Substitutions in a nanobody against shikimate kinase AroL

The surface covered by this nanobody lay mainly on two helical stretches of the shikimate kinase AroL from Fundidesulfovibrio, together with the loops that follow them. It offered small alanine, valine and threonine side chains for packing, along with glutamates for polar interactions. All structures and binding effects described here were inferred by computation, not observed in experiments.

Target sequence: MAVSPDKNIYLVGPRACGKTTIGRKLAQALGRPFMDLDEEFVETTGRTIADVVETEGWEGFRELETAVLAAVAETPGNVVATGGGVVLKARNRELLGGGVVVYLQADPDKVVARLMAELMPEQRPALTDLSLEDEVRKTVLEREPYYMAVAQLVAPDAPLEELTARLTQELTNWQE

Starting nanobody: EVQLVESGGGLVQAGGSLRLSCVASGITLSKFRNAWYRQPPGNERDWVATIFNRHTFYADSVKGRFTVSRDNAKNTLYLQMNSLEPEDTATYYCWDKDNDIWGQGTLVTVSS

Structure prediction before any mutation:
């Protein structure tokens, strides 16, 4: 039985784990619209995440993120890529639980490599490598329990095509 | 044809109130997301308020003074503006996300 058209499918996981790329392909395969929560934040609040964090701190950003997520949760049938930190607030975990939550696991070393590739055109690799790598590893390890707590489907790291096909099959043959 | 038409702008003294309307024709207003933006003279268009389903969001500069609402029976988006300040002087535009269309704007001038 496919996931109900009234339920959202949420992708959670660390930054650069492929939520947006896999989310778009999965949405297409399931015939659902795609939504990126960070993009929705900007479109709904008219503000960048950076601006909100600078002026209101991370606490202010998390409060707005929760408000945007609550509105998204009432918008049926989407595949939603979420921010890497969305799972940190208990209220957000409750909102996600109204849909089907897919945790895209990522090897921290692969996450670091993907982020470093994104940054390499601007070039500060030696200093950036050390600081970024440590922050990414720490963040992934600290957040793992939260991702596991909300997930109804856990997807080990795999090549994009294989992962998309497997998730499509799992969600098309979904059991409560 | 598909369009959004704003009305209710005008000249008002500081501390006064206005209610802006945005009537949709040729489409049904999305219940997902509609917004008000404003463009002060000589400046870029700034976000003012959003209604997304039943949730509302406001720029800090208008929070507590402005209220966005939607009447689905009238296919109309509203902006209630209270305690107006000269800095609120701008052309106000409505936006509908589902159709990605903007109104032509309504001018609000707040005199000191």
């Amino acid at each position: 039985m496919a996931v109900s058209p009234d339920k959202n499918i949420y992708l959670v996981g660390p930054r650069a784990c492929g939520k947006t790329t896999i989310g778009r392909k999965l949405a297409q395969a399931l015939g659902r619209p795609f939504m990126d929560l960070d993009e929705e934040f900007v479109e709904t609040t008219g503000r960048t995440i950076a601006d909100v964090v600078e002026t209101e701190g991370w606490e202010g950003f998390r409060e707005l993120e929760t408000a945007v997520l609550a509105a998204v949760a009432e918008t049926p049938g989407n595949v939603v890529a979420t921010g890497g930190g969305v799972v940190l607030k208990a209220r957000n975990r409750e909102l996600l639980g109204g849909g089907v939550v897919v945790y895209l696991q990522a090897d921290p070393d692969k996450v670091v490599a993907r982020l470093m590739a994104e940054l390499m055109p601007e070039q500060r690799p030696a200093l950036t490598d050390l600081s970024l790598e440590d922050e990414v590893r720490k963040t992934v390890l600290e957040r793992e329990p939260y991702y596991m707590a909300v997930a109804q489907l856990v997807a080990p790291d795999a090549p994009l095509e294989e992962l998309t096909a497997r998730l499509t099959q799992e969600l098309t043959n979904w059991q409560e | 044809e598909v369009q959004l038409v704003e009305s209710g702008g005008g000249l008002v003294q500081a501390g006064g109130s206005l209610r802006l309307s945005c009537v949709a024709s040729g489409i049904t207003l999305s219940k997902f997301r509609n917004a008000w933006y404003r463009q002060p003279p000589g400046n870029e268009r700034d976000w003012v308020a959003t209604i997304f389903n039943r949730h509302t969001f406001y720029a800090d500069s208008v929070k507590g003074r402005f209220t966005v609402s939607r009447d689905n029976a009238k296919n109309t988006l509203y902006l209630q503006m209270n305690s107006l300040e000269p800095e609120d002087t701008a052309t106000y535009y409505c936006w509908d996300k589902d159709n990605d269309i903007w109104g032509q704007g309504t001018l609000v001038t707040v005199s000191s």

Residues are numbered sequentially along each chain, not by an antibody scheme. At the start, the binder's CDR2 lay against target T44 and the stretch from A67 to T75, while binder R33 and K97 reached the acidic patch at target E40 and E43. Each design was made from the running best, initially this starting nanobody.

The binder with F57->Y was predicted to underperform the running best by a wide margin. In CDR2, F57 had rested against target T44, A67 and V68, and the variant could not be placed reliably. Tyrosine adds only a hydroxyl, which may have been costly to bury on this largely nonpolar patch.

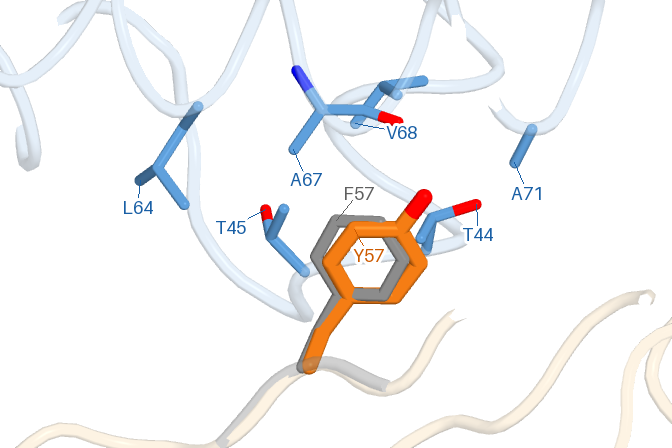
F57->Y is overlaid on the earlier pose, with the old side chain gray, the new one orange and target residues, including T44, A67 and V68, blue. Throughout, dashed lines are the polar contacts of just the one model drawn; a bond that most other predictions lack is treated as absent in the text.

With the running best as the baseline, F52->L sharply lowered predicted affinity. F52, also in CDR2, had spanned target T44, A71 and V72. No dependable pose emerged with leucine, suggesting that hydrophobicity alone could not replace the flat ring.

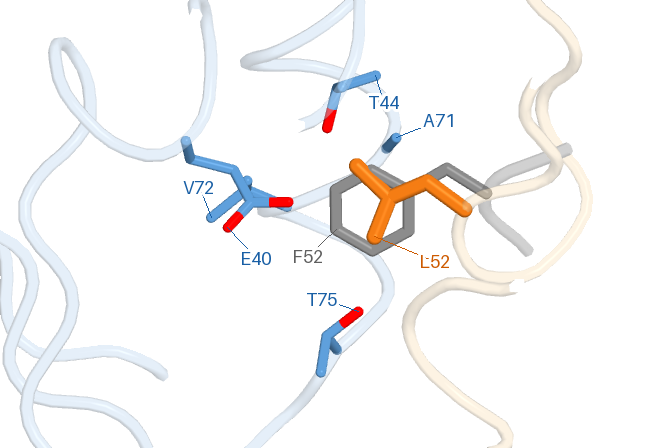
F52->L is shown with target T44, A71 and V72.

Upon F57->N, the complex was expected to form far less readily. The variant's position on the target was uncertain, but a short polar amide would plausibly cover little of the surface that phenylalanine had occupied on target T44, A67 and V68.

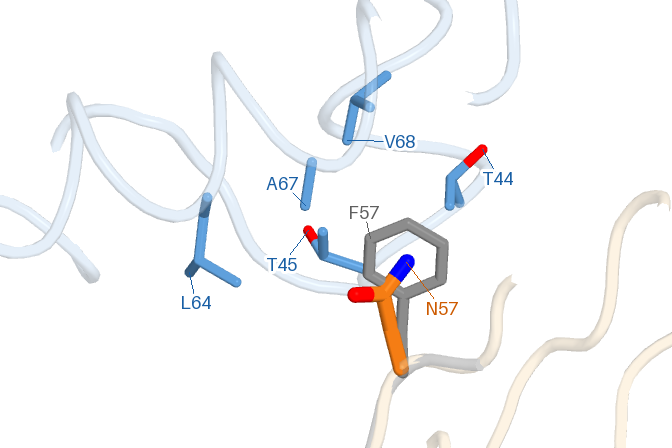
F57->N is laid onto the earlier pose beside target T44, A67 and V68.

The binder was modified through F52->H, and its computed affinity fell steeply. Again no trustworthy pose was found. Histidine retains a flat ring, but a smaller and more polar one, probably a poor partner for target A71 and V72.

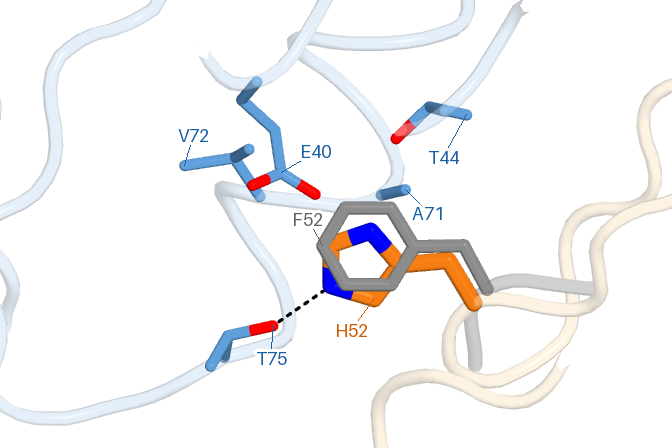
F52->H appears near target T44, A71 and V72.

The binder with W95->Y was predicted to match the running best. Neither aromatic residue at this CDR3 position made a persistent contact with the target, consistent with the neutral result. W95 was retained.

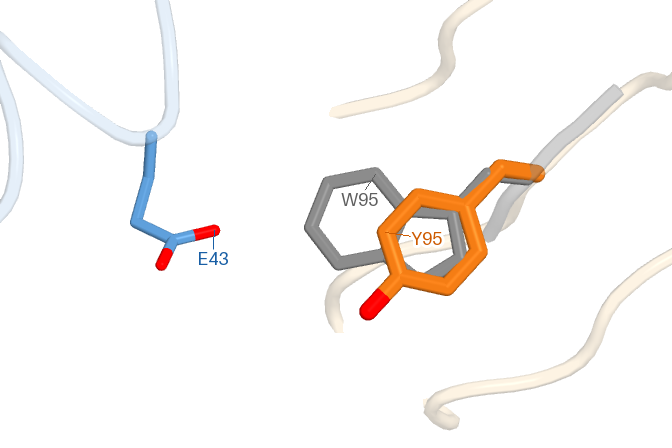
W95->Y is drawn with target E43.

Relative to the running best, N53->L kept modelled affinity near baseline. In CDR2, N53 had hydrogen-bonded to target T75 and the backbone of A71. Leucine leaned on target E74 instead, and binder F52 lost contact with target T44. The new packing may have offset the losses, but the substitution was not kept.

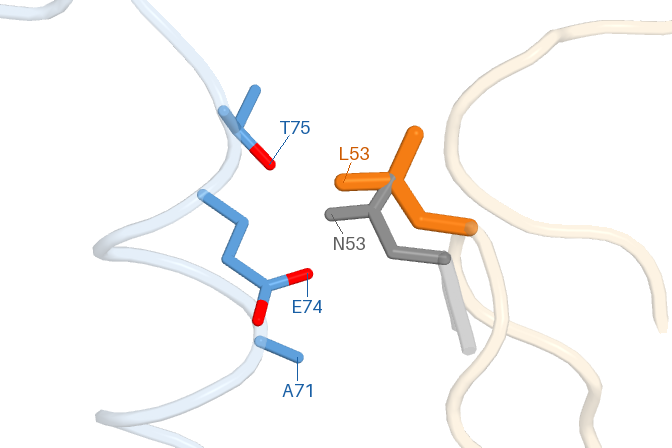
N53->L is shown among target A71, E74 and T75.

Upon R54->Q, the complex was expected to form about as readily. The CDR2 arginine had lain against target E74 and formed a salt bridge with it, whereas glutamine only grazed it. The salt bridge apparently brought little net benefit, as is common when water competes for the charges.

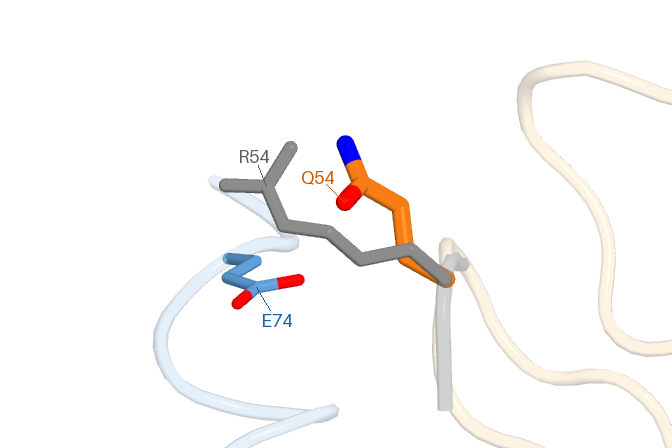
R54->Q appears beside target E74.

The binder was altered through T50->G, and its predicted affinity fell. T50 in CDR2 had packed against target T44 and hydrogen-bonded to its backbone. Glycine, having no side chain, preserved neither interaction, which likely explains the decline.

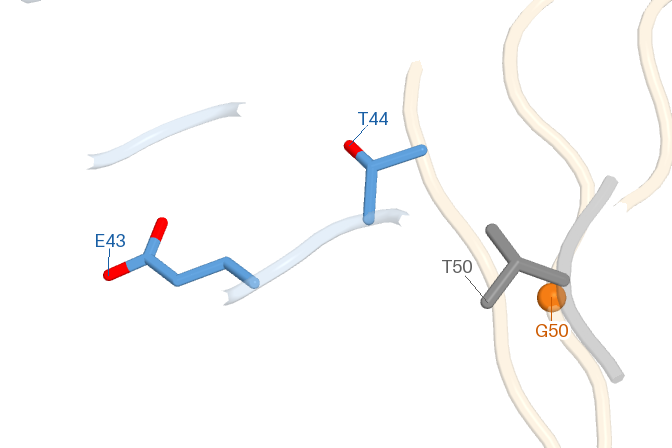
T50->G is drawn with target E43 and T44.

The binder with R54->S was predicted to outbind the running best. In place of arginine's salt bridge, serine engaged target E74 through hydrogen bonds, including a backbone interaction. Since glutamine had brought no gain, the benefit probably came from this close polar fit rather than from removing the charge. This design became the running best.

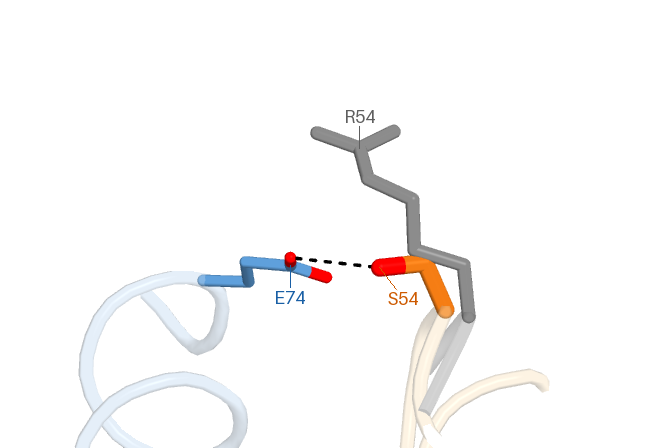
R54->S is shown next to target E74.

Against that new baseline, H55->Y left computed affinity about the same. H55 in CDR2 had touched target A70 and A71 and hydrogen-bonded to E74. Tyrosine kept the alanine contacts and exchanged the hydrogen bond for packing against E74, seemingly an even trade. H55 stayed.

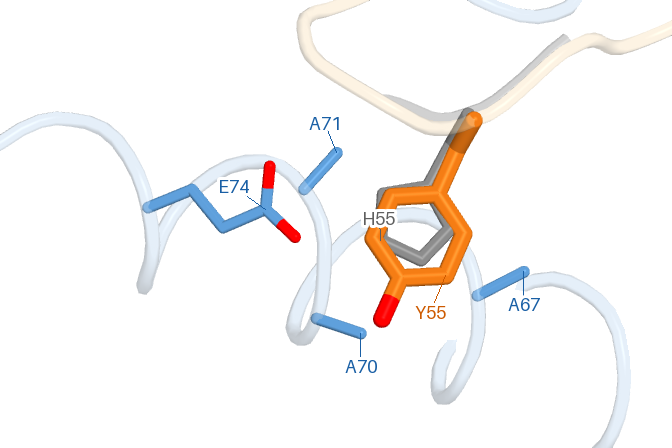
H55->Y appears with target A70, A71 and E74.

Upon F52->W, the modelled complex formed much less readily. Tryptophan retained phenylalanine's contacts, now target E40, T44, A71 and V72, while also reaching M35 and hydrogen-bonding to T75. However, the backbone hydrogen bond between binder S54 and target E74 disappeared. The larger ring may have displaced CDR2, at a cost its added contacts could not repay.

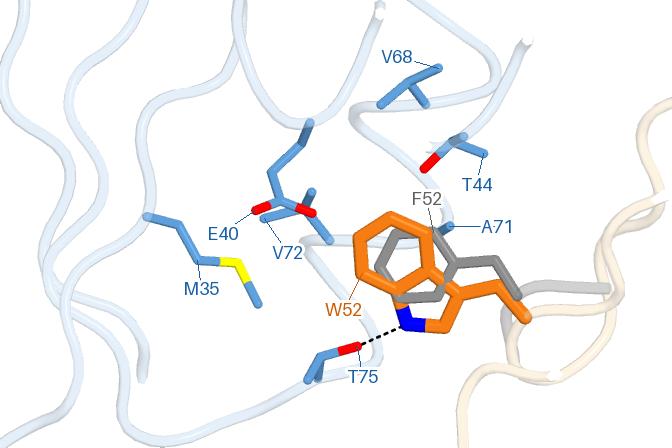
F52->W is drawn with target M35, E40, T44, A71, V72 and T75.

The binder was modified through F32->D/D100->R, and its predicted affinity rose. In CDR1, aspartate kept phenylalanine's contact with target T75 and added a hydrogen bond to it. In CDR3, position 100 had no lasting contact before or after, although a positive charge might suit this acidic surface. Neither substitution was tested alone, so the gain could not be assigned. Both were carried forward.

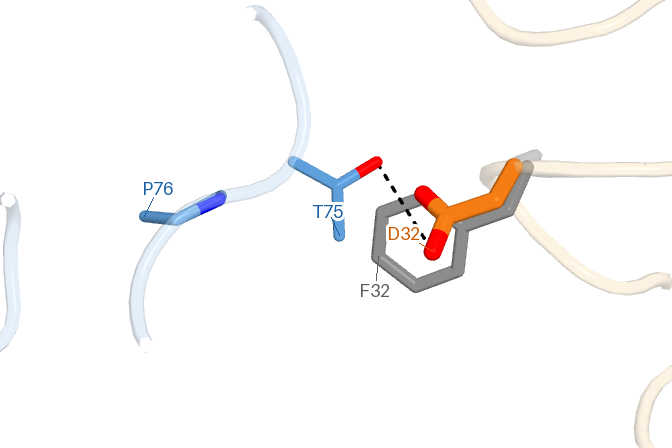
F32->D is shown beside target T75 and P76.

The binder with F52->W, made on this updated background, was predicted to fall far short of the running best. Tryptophan reached target M35 and T75 but gave up E40 and T44. Binder D32 lost its hydrogen bond to target T75, and binder S54 its backbone bond with target E74. A new salt bridge from binder D60 to target R47 apparently could not compensate for the disturbance.

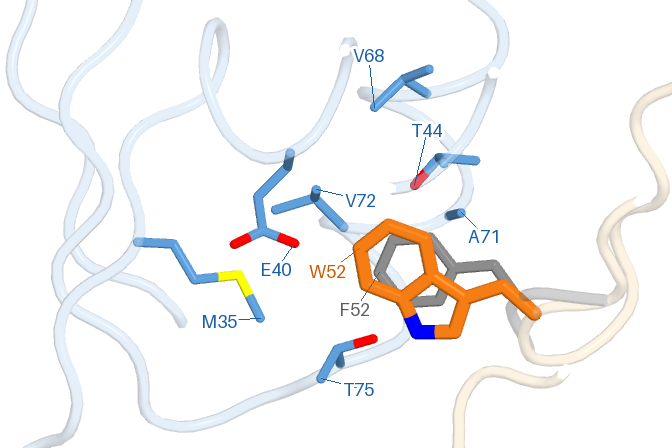
F52->W appears among target M35, A71, V72 and T75.

With the running best as the baseline, R33->K raised predicted affinity. By this stage the CDR1 arginine paired only with target E40. Lysine formed salt bridges with E40 and E43, lay along E43 and hydrogen-bonded to T44. Binder W47 also gained contact with target T44, and binder W95 with target E43, although binder D32 lost its hydrogen bond to target T75 and binder F52 its contact with target E40. The compact ammonium group probably fitted this site better than arginine's broad guanidinium. K33 joined the running best.

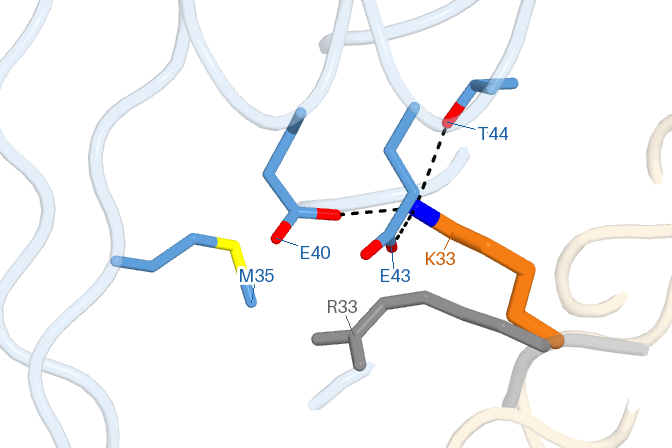
R33->K is drawn with target E40, E43 and T44.

Upon F52->M, the complex was expected to form less readily. Methionine held on to target A71 and V72 but not T44, while binder F57 picked up target L64 and A71. A flexible chain seemed less able than the phenyl ring to span both helices.

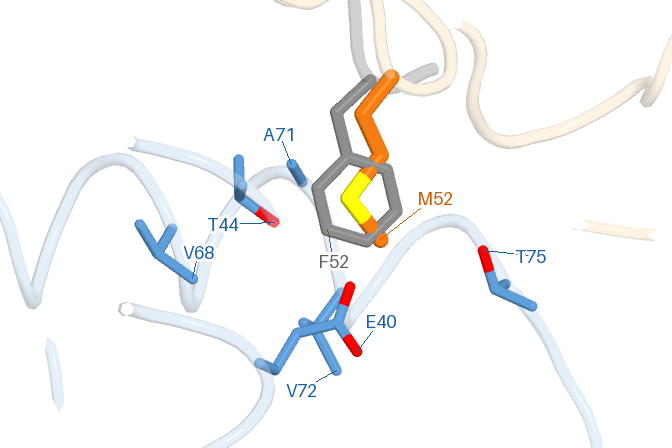
F52->M is shown with target T44, A71 and V72.

The binder, now carrying K33, was modified through F52->W, and its computed affinity fell. Tryptophan traded target T44 for M35, E40 and a hydrogen bond to T75. Binder K97 replaced K33 in packing against target E43, and the backbone bond between binder S54 and target E74 was lost again. That recurring loss suggested a ring too bulky for the loop to stay seated.

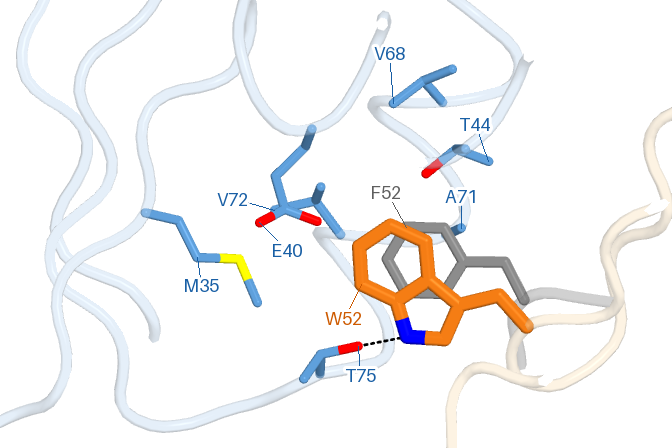
F52->W appears beside target M35, E40, A71, V72 and T75.

The binder with F52->R was predicted to underperform the running best severely. Arginine formed a salt bridge with target E40 and a hydrogen bond with T44, and still touched A71, but left V72. Binder K33 and W47 lost their interactions with target T44, and binder W95 its contact with target E43. The new charge pairing probably came at the expense of nonpolar packing and the fit of neighbouring residues.

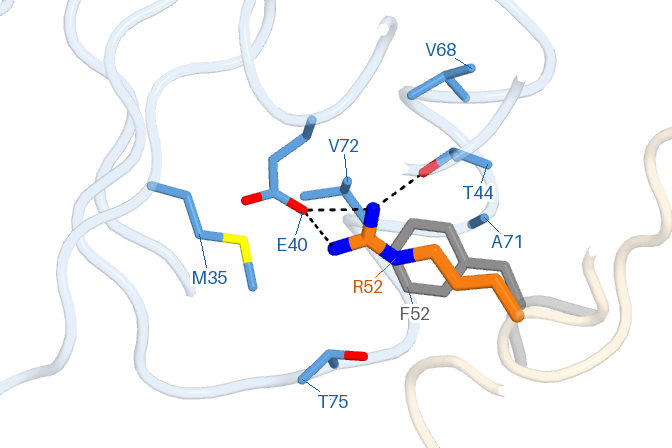
F52->R is drawn with target E40, T44, A71 and V72.

The best design overall carried F32->D/R33->K/R54->S/D100->R. It was predicted to bind far better than the starting nanobody, and its interface was modelled with confidence.

Final nanobody: EVQLVESGGGLVQAGGSLRLSCVASGITLSKDKNAWYRQPPGNERDWVATIFNSHTFYADSVKGRFTVSRDNAKNTLYLQMNSLEPEDTATYYCWDKDNRIWGQGTLVTVSS

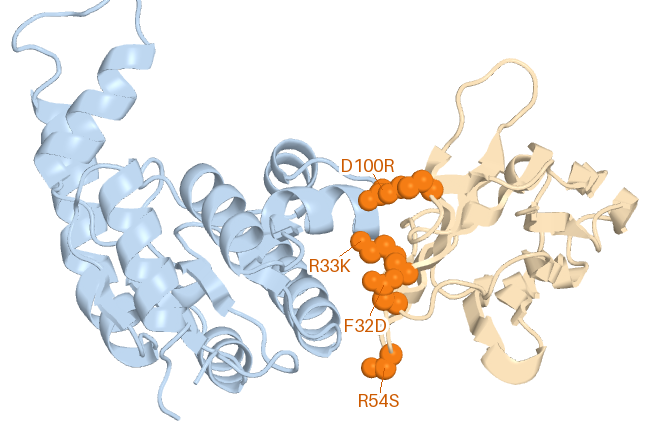
The whole final complex shows the target in pale blue and the binder in pale orange, with side chains that differ from the start as orange spheres.

Against this target, the predictions favored phenylalanine at binder positions 52 and 57, covering target T44 and the alanines and valines of the neighbouring helix. Binder T50 supported this core with packing and a hydrogen bond, and framework W47 lay over target T44 to G46. Around the core, they favored lysine at binder position 33 for target E40 and E43, and a small hydrogen-bonding serine at position 54 for target E74. Binder D32 and R100 were favored as a pair; in the final model R100 joined K97 in pairing with target E43, while D32 had no persistent contact. Binder positions 53, 55 and 95 each tolerated the alternative tried. The changes to avoid, by these predictions, were removing the side chain at 50, adding polarity at 57, and making 52 aliphatic, polar, charged or bulkier, even when the replacement offered new contacts.